Side-chain replacements in a minibinder against a bacterial DUF1801 protein

The starting design was a 73-residue minibinder that laid its helix and neighbouring loops against a bacterial DUF1801 domain-containing protein. All structures and binding effects described here were inferred by computation, and none was observed in an experiment.

Target sequence: MSKQNLSYKQYLAELPPERRDVVEKVWRVVRESMPKGYVEEIGAKFLSFKAGEDWYVALANQKNYVSLYLIPLYVFPELKAKLDASAPRLKCGKSCINFKSADELPLDVIAEVVGANDAEAFMEHVRQVRSQGSEKKKSGDKKKKKSGDK

Starting binder sequence: NELYIDENYDESGSFVRAYVRDGKYLIIEVDGKEYVYPANEDGEFDDVDIDKLPNPYLLAQYYLMAVEKLAEQ

Backbone model:
Amino acid sequence: MSKQNLSYKQYLAELPPERRDVVEKVWRVVRESMPKGYVEEIGAKFLSFKAGEDWYVALANQKNYVSLYLIPLYVFPELKAKLDASAPRLKCGKSCINFKSADELPLDVIAEVVGANDAEAFMEHVRQVRSQGSEKKKSGDKKKKKSGDK
Amino acid sequence: NELYIDENYDESGSFVRAYVRDGKYLIIEVDGKEYVYPANEDGEFDDVDIDKLPNPYLLAQYYLMAVEKLAEQ
């Protein structure tokens, strides 16, 4: 039994009983769909996968719902468009979905969203976008402390 | 009482800094201007509207970091 699995079981056990099945079902889809290069973290608040220090996907239990944060939706507009087309009644912000039941989610599309880009491809795209912004006004220069240099 | 989260340049070259004030206010500072997001009555930040700021990627990163750091306390 891995150290990661013990932490995940502990995370689920600390959830209110009515939230455990929903969180486990959705996070299982995420876990099974993740491509190479991301690291799972079991935090005090979030279940997450990160590329280096950058958050890629995160899930948290809230008072009135569960929140799923899908950073790829912001970074890749075509993935956002696909999710919106598959679930037009879903309440989705730019990157966050709030839900009470797994039946509210198009889990096959979510699997595709998180699985579309491995960590190298994701971070290369992020770096390209940030490089374009830096190029627009000044000789870039500064350190990319968190999101740029890893 | 302030909990520092992080700082960096965004895509437009603006300098962004994030911190939590008194455990109740998520502060996003963009080129010296503060944007203040209060916690709700239960002390959670689940309704923060990041769409009104210039770099949702970086602000989403800082929001998630802030909420996790607060939960660790």
């Amino acid at each position: 039994m891995s150290k990661q699995n013990l932490s995940y079981k502990q995370y689920l056990a600390e959830l209110p009983p009515e939230r455990r099945d929903v969180v486990e079902k959705v996070w299982r889809v995420v876990r099974e769909s993740m491509p190479k290069g991301y690291v799972e973290e079991i935090g005090a608040k979030f279940l997450s996968f990160k590329a280096g220090e950058d958050w890629y996907v995160a899930l948290a239990n809230q008072k009135n719902y569960v929140s799923l944060y899908l950073i790829p939706l912001y970074v890749f507009p075509e993935l956002k468009a696909k999710l919106d087309a598959s679930a037009p009644r879903l309440k989705c912000g730019k990157s966050c979905i709030n839900f009470k039941s797994a039946d509210e989610l198009p889990l096959d599309v979510i699997a595709e969203v998180v699985g579309a880009n491995d960590a190298e491809a994701f971070m290369e795209h992020v770096r390209q976008v940030r490089s374009q912004g830096s190029e627009k006004k000044k000789s870039g220069d500064k350190k990319k402390k968190k999101s740029g240099d890893k | 009482n302030e909990l520092y989260i992080d700082e960096n340049y965004d895509e437009s070259g603006s300098f962004v800094r994030a911190y939590v004030r008194d455990g109740k206010y998520l502060i996003i500072e963009v080129d010296g201007k503060e944007y203040v997001y209060p916690a709700n009555e239960d002390g959670e930040f689940d309704d923060v509207d990041i769409d009104k700021l210039p770099n949702p990627y970086l602000l989403a990163q800082y929001y998630l970091m802030a909420v996790e750091k607060l939960a660790e306390q």

At one end of the binder's helix, Tyr57 sat among the target's Ile71, Tyr74, Val75, Phe122 and Val126. Further along, the binder's Gln61, Leu64 and Glu68 lay against target Trp55, with the latter two also reaching target Phe46. Acidic binder loops formed salt bridges with the target's Lys45, Lys63 and Lys94. Each mutant was made from the best design so far, the current lead, and compared with it.

The first mutant combined P56S and L64F, which essentially left predicted binding as it was. Binder Leu64 had rested on the target's Phe46, Trp55 and Tyr69, and the larger phenylalanine also reached Ala58 and Ile71. Ser56 kept the proline's contact with target Tyr74 but lost Lys94. Elsewhere, new hydrogen bonds formed while binder Tyr63 lost its bond to target Tyr69, so gains and losses may have cancelled. The starting design remained the lead.

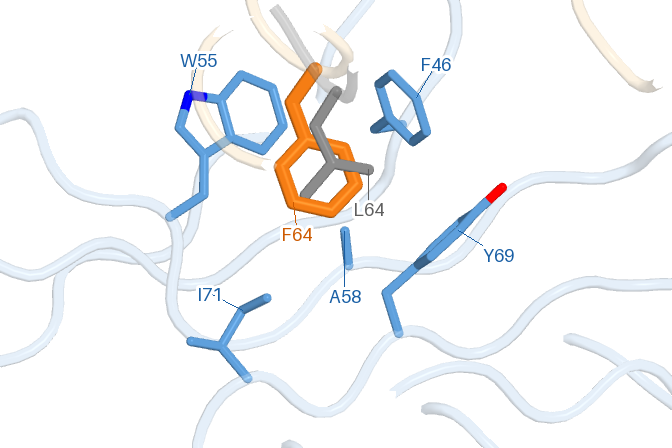
L64F beside target Phe46, Trp55, Ala58, Tyr69 and Ile71, with the old side chain in gray, the new one in orange and target residues in blue. Dashes in these pictures mark polar contacts in a single prediction; the discussion ignores those that don't recur across predictions.

The sequence containing N55S and L64R was predicted to bind the target more loosely. Binder position 55 went from no steady contact to grazing target Tyr74. Arg64 hydrogen-bonded to the backbone of target Glu53, but gave up Phe46 and Tyr69 and came close to Lys50 as the binder shifted. Trading a hydrophobic fit for neighbouring positive charges was a plausible cause of the loss.

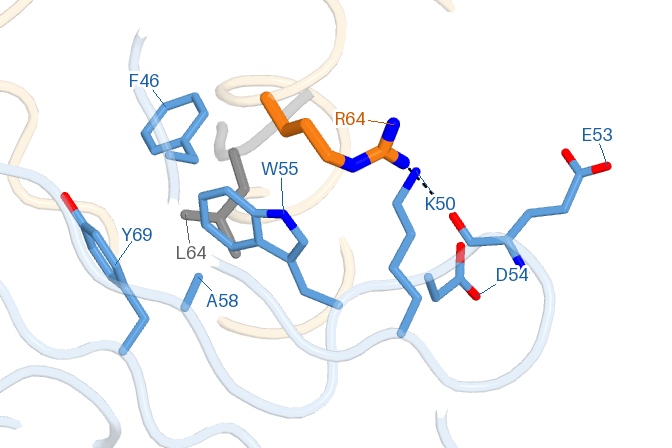
L64R with target Phe46, Lys50, Glu53, Trp55 and Tyr69.

Against the current lead, S12Q with E68D likely tied on predicted binding. Binder residue 12 only brushed target Gly133 and Lys137 in either form. Glu68 had hydrogen-bonded to the target backbone at Ala44, Lys45 and Phe46, whereas the shorter aspartate kept only the packing against Phe46 and Trp55. Those bonds therefore seemed dispensable in this mutant. Neither replacement was retained.

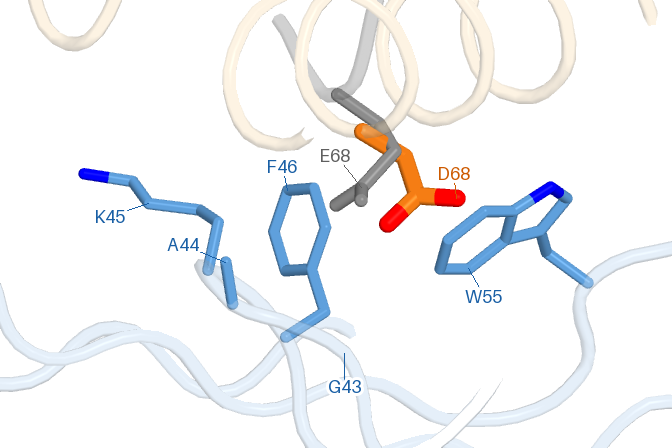
E68D beside target Gly43, Ala44, Lys45, Phe46 and Trp55.

With E11V and A71I, the modelled binder held the target less firmly. Binder Glu11 had touched target Val129 and made a backbone hydrogen bond with Ser134, while valine lay against Arg130 instead. At binder position 71, the bulkier isoleucine kept target Lys45 but lost Ala44. The binder moved and its Tyr9 lost a backbone bond to target Arg130. Either replacement could have been responsible.

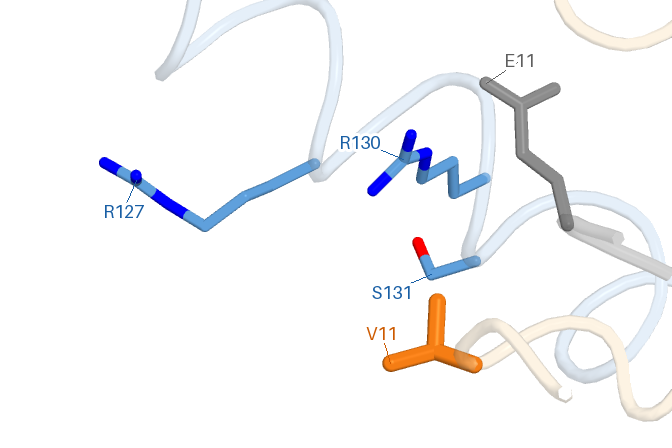
E11V near target Arg127, Arg130 and Ser131, with the old binder laid onto the new pose.

The next mutant carried E7R and E11P, and their effect was to reduce predicted binding. Binder position 7 had no steady target contact before or after. Pro11 lost the glutamate's contacts with target Val129 and Ser134, and the pose changed. Proline restricts the backbone and cannot donate a backbone hydrogen bond, which may have unsettled this loop.

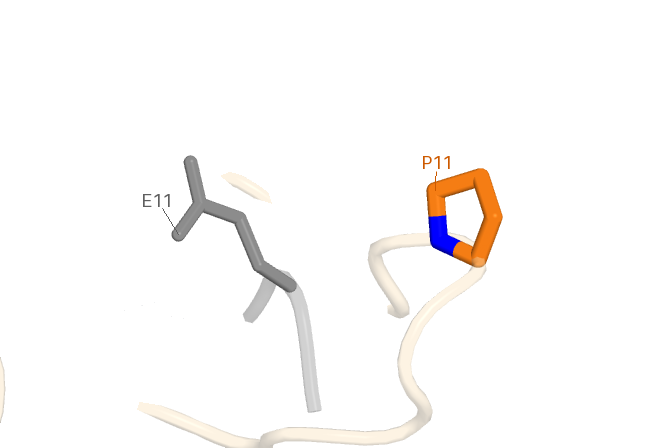
E11P, with the old binder laid onto the new pose and no target residue close enough to be drawn.

The sequence containing Y63F and M65K was expected to bind with about unchanged tightness. Binder Phe63 still lay against target Tyr69, although without a hydroxyl it could no longer hydrogen-bond to it. Lys65 made only glancing contact with target Trp55, where methionine had packed. Neither lost interaction appeared to carry much weight, and the lead stayed the same.

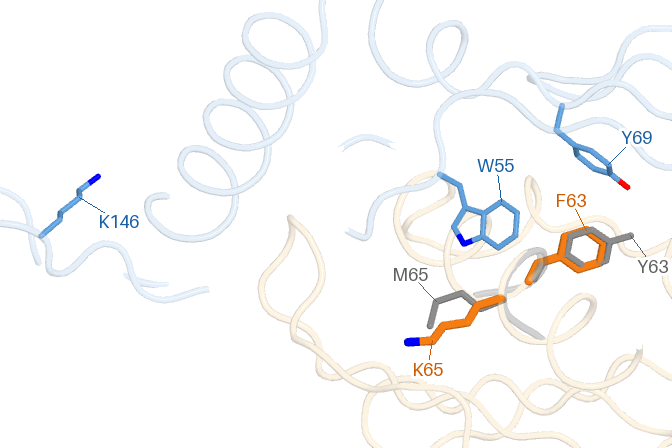
Y63F and M65K with target Trp55, Tyr69 and Lys146.

Against the current lead, L64V with E68Q likely lost on predicted binding. Binder Val64 touched the same target rings as leucine, Phe46, Trp55 and Tyr69. Gln68 lost the backbone bonds to target residues 44 to 46, and in the shifted pose binder Glu44 lost its salt bridge to target Lys45. Because Asp68 had shed the same backbone bonds without apparent cost, a poorer fit of the short valine, or the missing negative charge, seemed a better explanation.

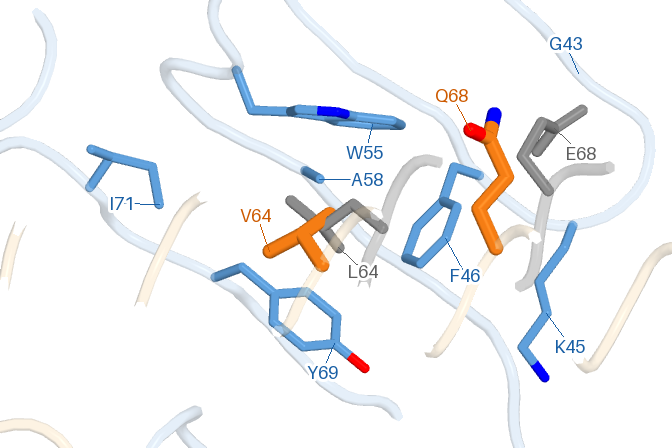
L64V and E68Q among target Lys45, Phe46, Trp55 and Tyr69.

With D46N and Q61M, the binder was predicted to hold the target far less firmly. Binder Asp46 had packed against target Gln62 and Tyr65 and hydrogen-bonded to the latter, but asparagine only skimmed them. Met61 kept target Asp54 and Trp55 and added Ile71, yet could not reproduce glutamine's hydrogen bond to the Trp55 backbone. The extra hydrophobic contact apparently did not compensate for the lost polar ones, whose separate shares were unknown.

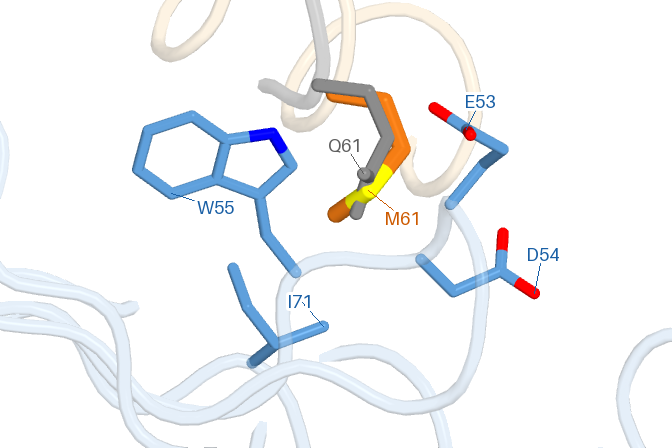
Q61M with target Glu53, Asp54, Trp55 and Ile71.

What D6Y and P56D did was boost predicted binding. Binder position 6, in the first strand, made no steady target contact in either form. Pro56 had packed on target Tyr74 and Lys94, whereas aspartate only brushed Tyr74. The binder settled differently, giving up some contacts, including the salt bridge from its Glu44. In exchange, its Glu11 formed a salt bridge with target Arg130 and its Leu58 packed against the same residue. The gain may have come from this repositioning, but could not be assigned to either replacement. This mutant became the current lead.

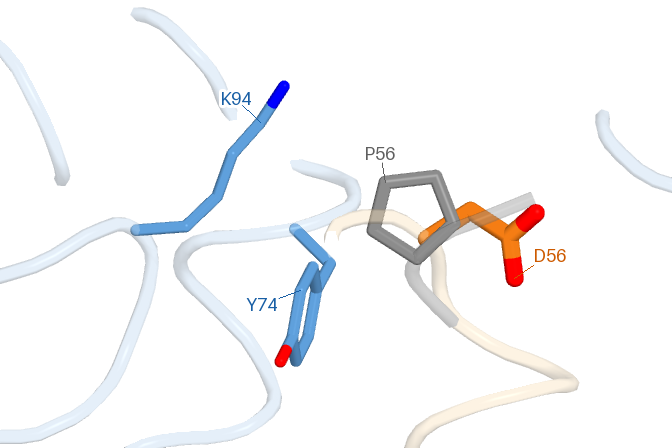
P56D beside target Tyr74 and Lys94.

The sequence containing V48I and Y57F was predicted to bind more tightly than that new lead. Binder Val48 had grazed target Tyr65, and isoleucine made no steady contact. Phe57 lost tyrosine's hydrogen bond to target Asp54 but still packed against Asp54, Ile71, Val75, Phe122 and Val126. A ring without a hydroxyl may have better suited this largely hydrophobic pocket, although the pose also shifted and V48I may have contributed. Both replacements joined D6Y and P56D in the current lead.

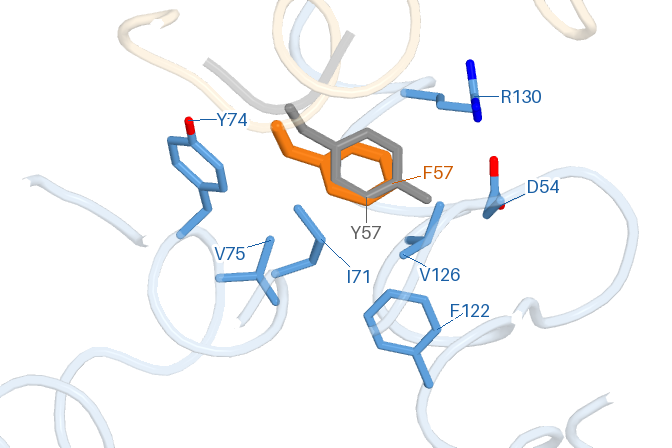
Y57F among target Asp54, Ile71, Tyr74, Val75, Phe122, Val126 and Arg130.

Against that lead, I50V with F57L likely lost on predicted binding. Binder Ile50 had covered target Cys92, Gly93 and Cys96, and valine no longer reached Cys92. Leu57 kept target Val75 and Val126 but exchanged Asp54, Ile71 and Phe122 for Tyr74 and Val129. Both side chains were smaller, suggesting that hydrophobic character alone was not enough to fill these sites.

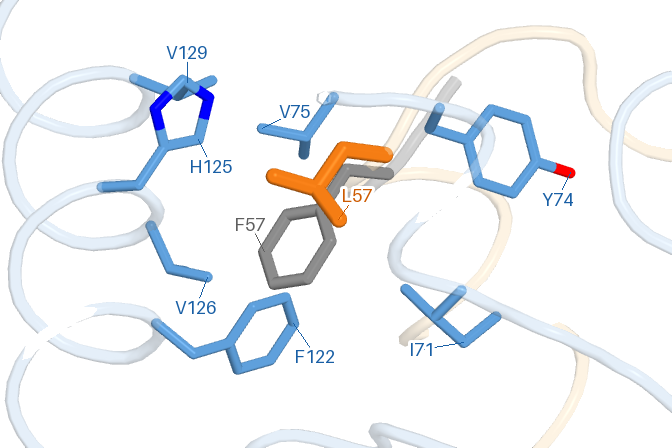
F57L with target Ile71, Tyr74, Val75, Phe122, Val126 and Val129.

With K33Y and L53F, the computed hold on the target was less firm. Binder position 33 went from no steady contact to a light touch on target Lys144. Leu53 had nestled against target Tyr69 and Cys96, but phenylalanine left both and only brushed Tyr74. The ring may have fitted poorly there, as the binder moved and its Phe57 lost target Asp54.

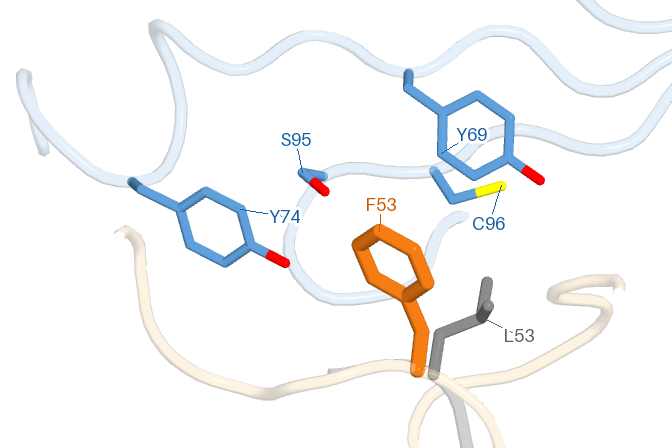
L53F near target Tyr69, Tyr74, Ser95 and Cys96.

The effect of Q61N and Y63K was to reduce predicted binding sharply. Binder Asn61 preserved the hydrogen bond to the target's Trp55 backbone but lost Asp54, and Lys63 gave up tyrosine's faint contact with target Tyr69. In the altered pose, binder Phe57 lost target Asp54 and Phe122. Keeping the hydrogen bond was thus insufficient. The shorter amide may have drawn the helix out of place, or the lysine may have disturbed it.

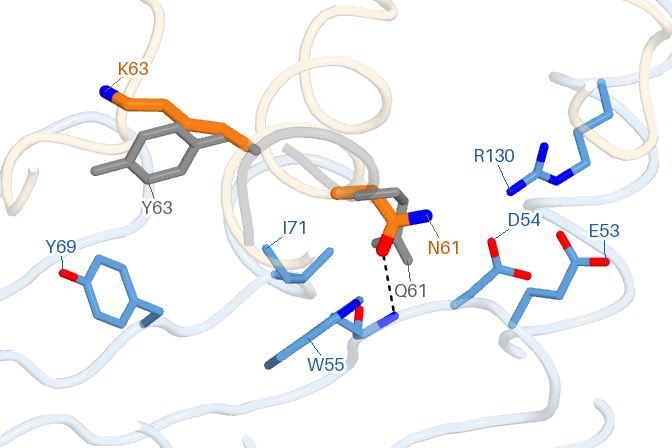
Q61N and Y63K with target Asp54, Trp55, Tyr69 and Ile71.

The sequence containing D47A and L64F was predicted to bind far more loosely. In the current lead, it was binder Asp47 that packed on target Gln62 and Tyr65 and hydrogen-bonded to Tyr65. Alanine lost these interactions and only grazed target Tyr69. Phe64 added target Ile71 to leucine's contacts, but the binder shifted and its Phe57 lost target Asp54. The missing aspartate was a reasonable suspect, though the larger ring could also have been at fault.

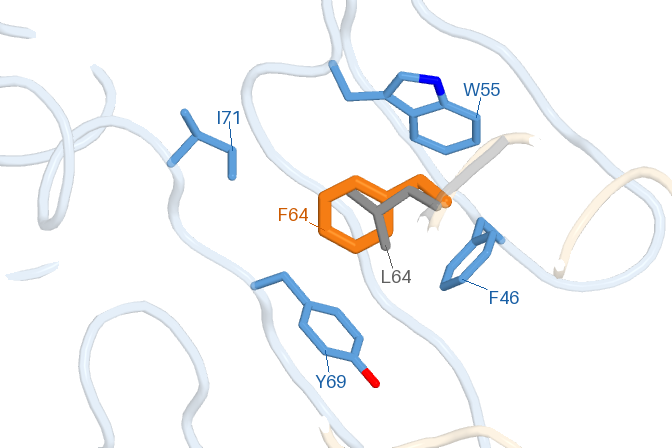
L64F with target Phe46, Trp55, Tyr69 and Ile71.

Against the current lead, D42S with F57Q likely came off worse in predicted binding. Binder Ser42 still touched target Lys63 but could not keep the salt bridge. Gln57 abandoned the pocket around target Ile71, Val75, Phe122 and Val126 and lay against Tyr74 as the binder moved. A polar amide was probably a poor substitute for the ring, and the lost charge pair may have added to the cost.

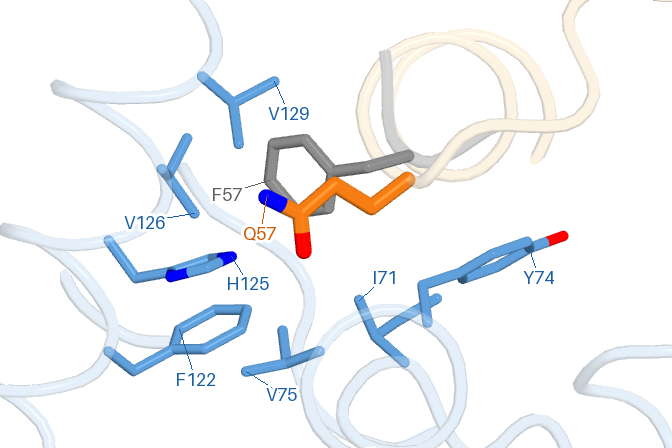
F57Q beside target Ile71, Tyr74, Val75, Phe122 and Val126.

With Y62W and L64F, the modelled binder held the target much less firmly. Binder position 62 had no steady target contact with either ring. Phe64 again added target Ile71, and again the pose shifted and binder Phe57 lost target Asp54. Binder Ala60 also left target Tyr74. L64F had been tolerated alongside P56S in the starting design, so these repeated losses suggested that the newer pose had less room for it, although it was never tested alone.

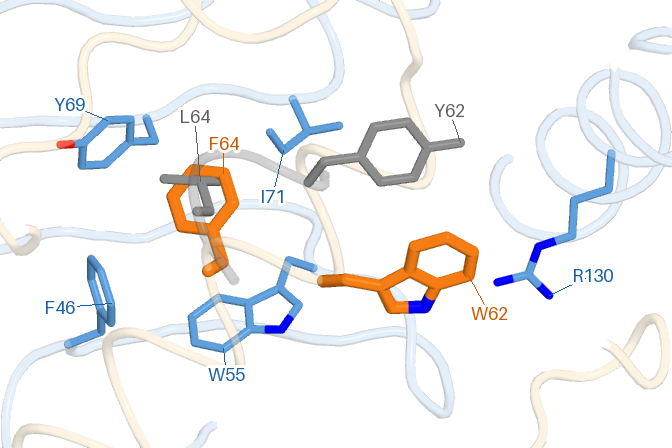
Y62W and L64F with target Phe46, Trp55, Tyr69, Ile71 and Arg130.

What E11Q and L53A did was weaken predicted binding. Binder Gln11 removed a like-charge encounter with target Asp54, but also turned the salt bridge with Arg130 into simple packing. Ala53 lost target Tyr69 and Cys96 and only brushed Lys94, and the pose changed. Relief of the repulsion apparently did not repay the loss of the charge pair and the leucine.

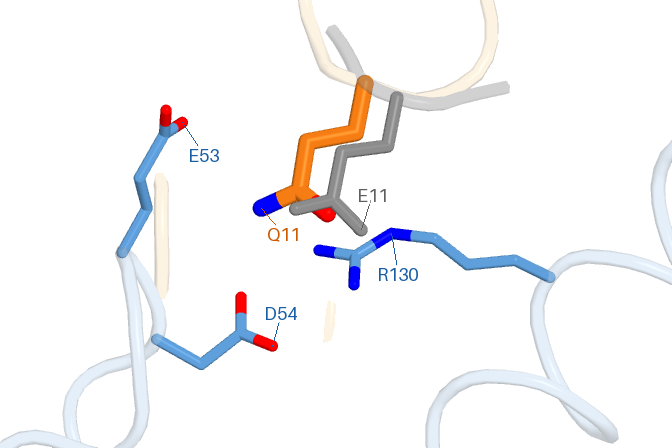
E11Q near target Glu53, Asp54 and Arg130.

The sequence containing D46Y and I50M was expected to bind far more loosely. In the current lead, binder Asp46 formed a salt bridge with target Lys45. Tyrosine lost it and took up Gln62 and Tyr65, while binder Asp47 moved onto target Tyr69 and Cys96. Met50 left the target's Cys92, Gly93 and Cys96, only skimming Tyr74 and Lys94. The loop seemed to have rearranged at the expense of both charge pairing and hydrophobic fit.

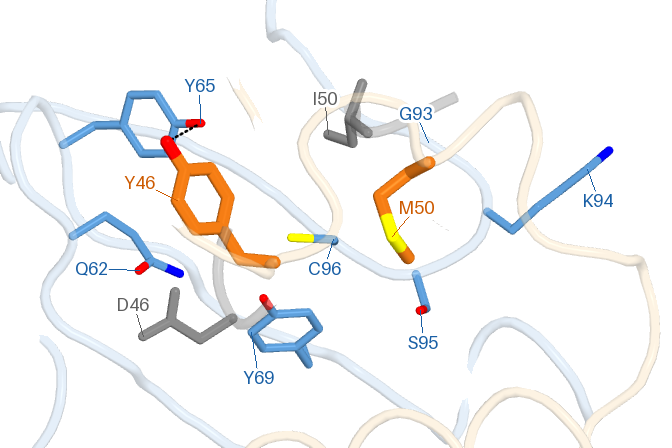
D46Y and I50M with target Gln62, Tyr65, Tyr69, Gly93, Lys94 and Cys96.

Against the current lead, D56L with E72F likely lost by a wide margin on predicted binding. Binder Leu56 lacked even aspartate's light contact with target Tyr74, while Phe72 packed on target Ala44, which glutamate had only grazed. The binder shifted, its Ala60 leaving target Tyr74 and its Glu68 no longer packing on target Ala44. These modest changes did not explain so large a drop. Aspartate often caps the start of a helix, so an indirect role for Asp56 was possible.

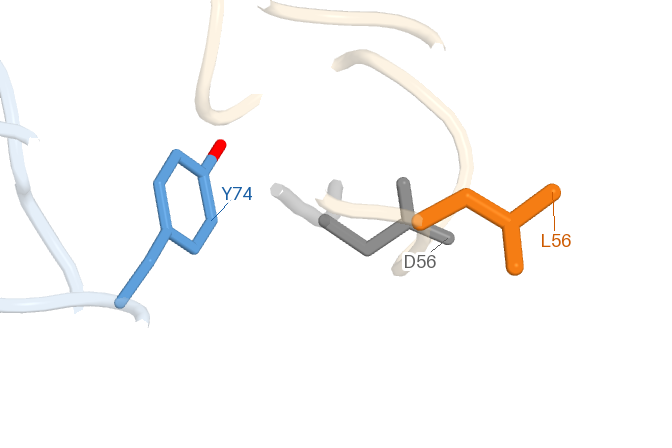
D56L beside target Tyr74.

The best design overall therefore carried D6Y, V48I, P56D and Y57F. It was predicted to bind far better than the starting design, with a confidently modelled interface.

Final binder sequence: NELYIYENYDESGSFVRAYVRDGKYLIIEVDGKEYVYPANEDGEFDDIDIDKLPNDFLLAQYYLMAVEKLAEQ

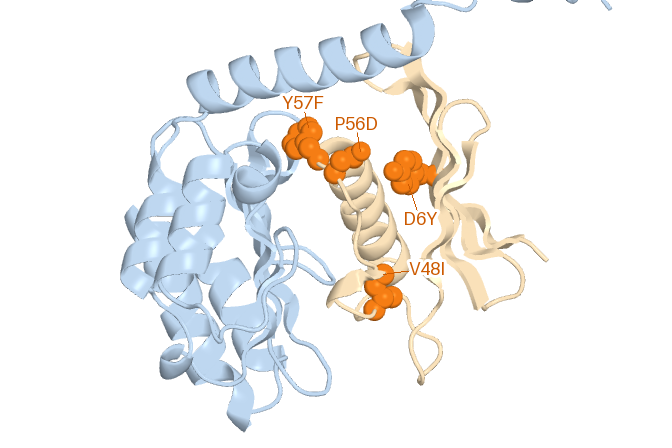
The whole final complex, with the target in pale blue, the binder in pale orange and the side chains that differ from the start as orange spheres.

Because replacements came in pairs, the lessons for single positions remained inferences. The predictions favored a binder helix with an aromatic ring, preferably phenylalanine, at position 57 in the pocket of target Ile71, Val75, Phe122 and Val126. They favored glutamine at 61, against target Asp54 and bonded to the Trp55 backbone, and leucine at 64, on target Phe46, Trp55 and Tyr69. Binder position 68 accepted either acidic residue, while the hydroxyl of Tyr63 and the packing of Met65 seemed optional in the starting design.

In the binder's loops, the predictions favored Ile50 and Leu53 around target Cys96, and aspartate at 56 just before the helix. They also favored acidic side chains facing the target's polar rim: Asp10 and Glu11 at target Arg130, Asp42 at Lys63, Asp46 at Lys45 and Asp47 at Tyr65. They argued against neutralizing the loop acids, resizing the hydrophobic side chains at 50, 53 and 64, putting a smaller or polar residue at 57, or bringing a positive charge near target Lys50. Extra contacts from a larger side chain were no guarantee of better predicted binding, particularly when Phe57 lost part of its seat.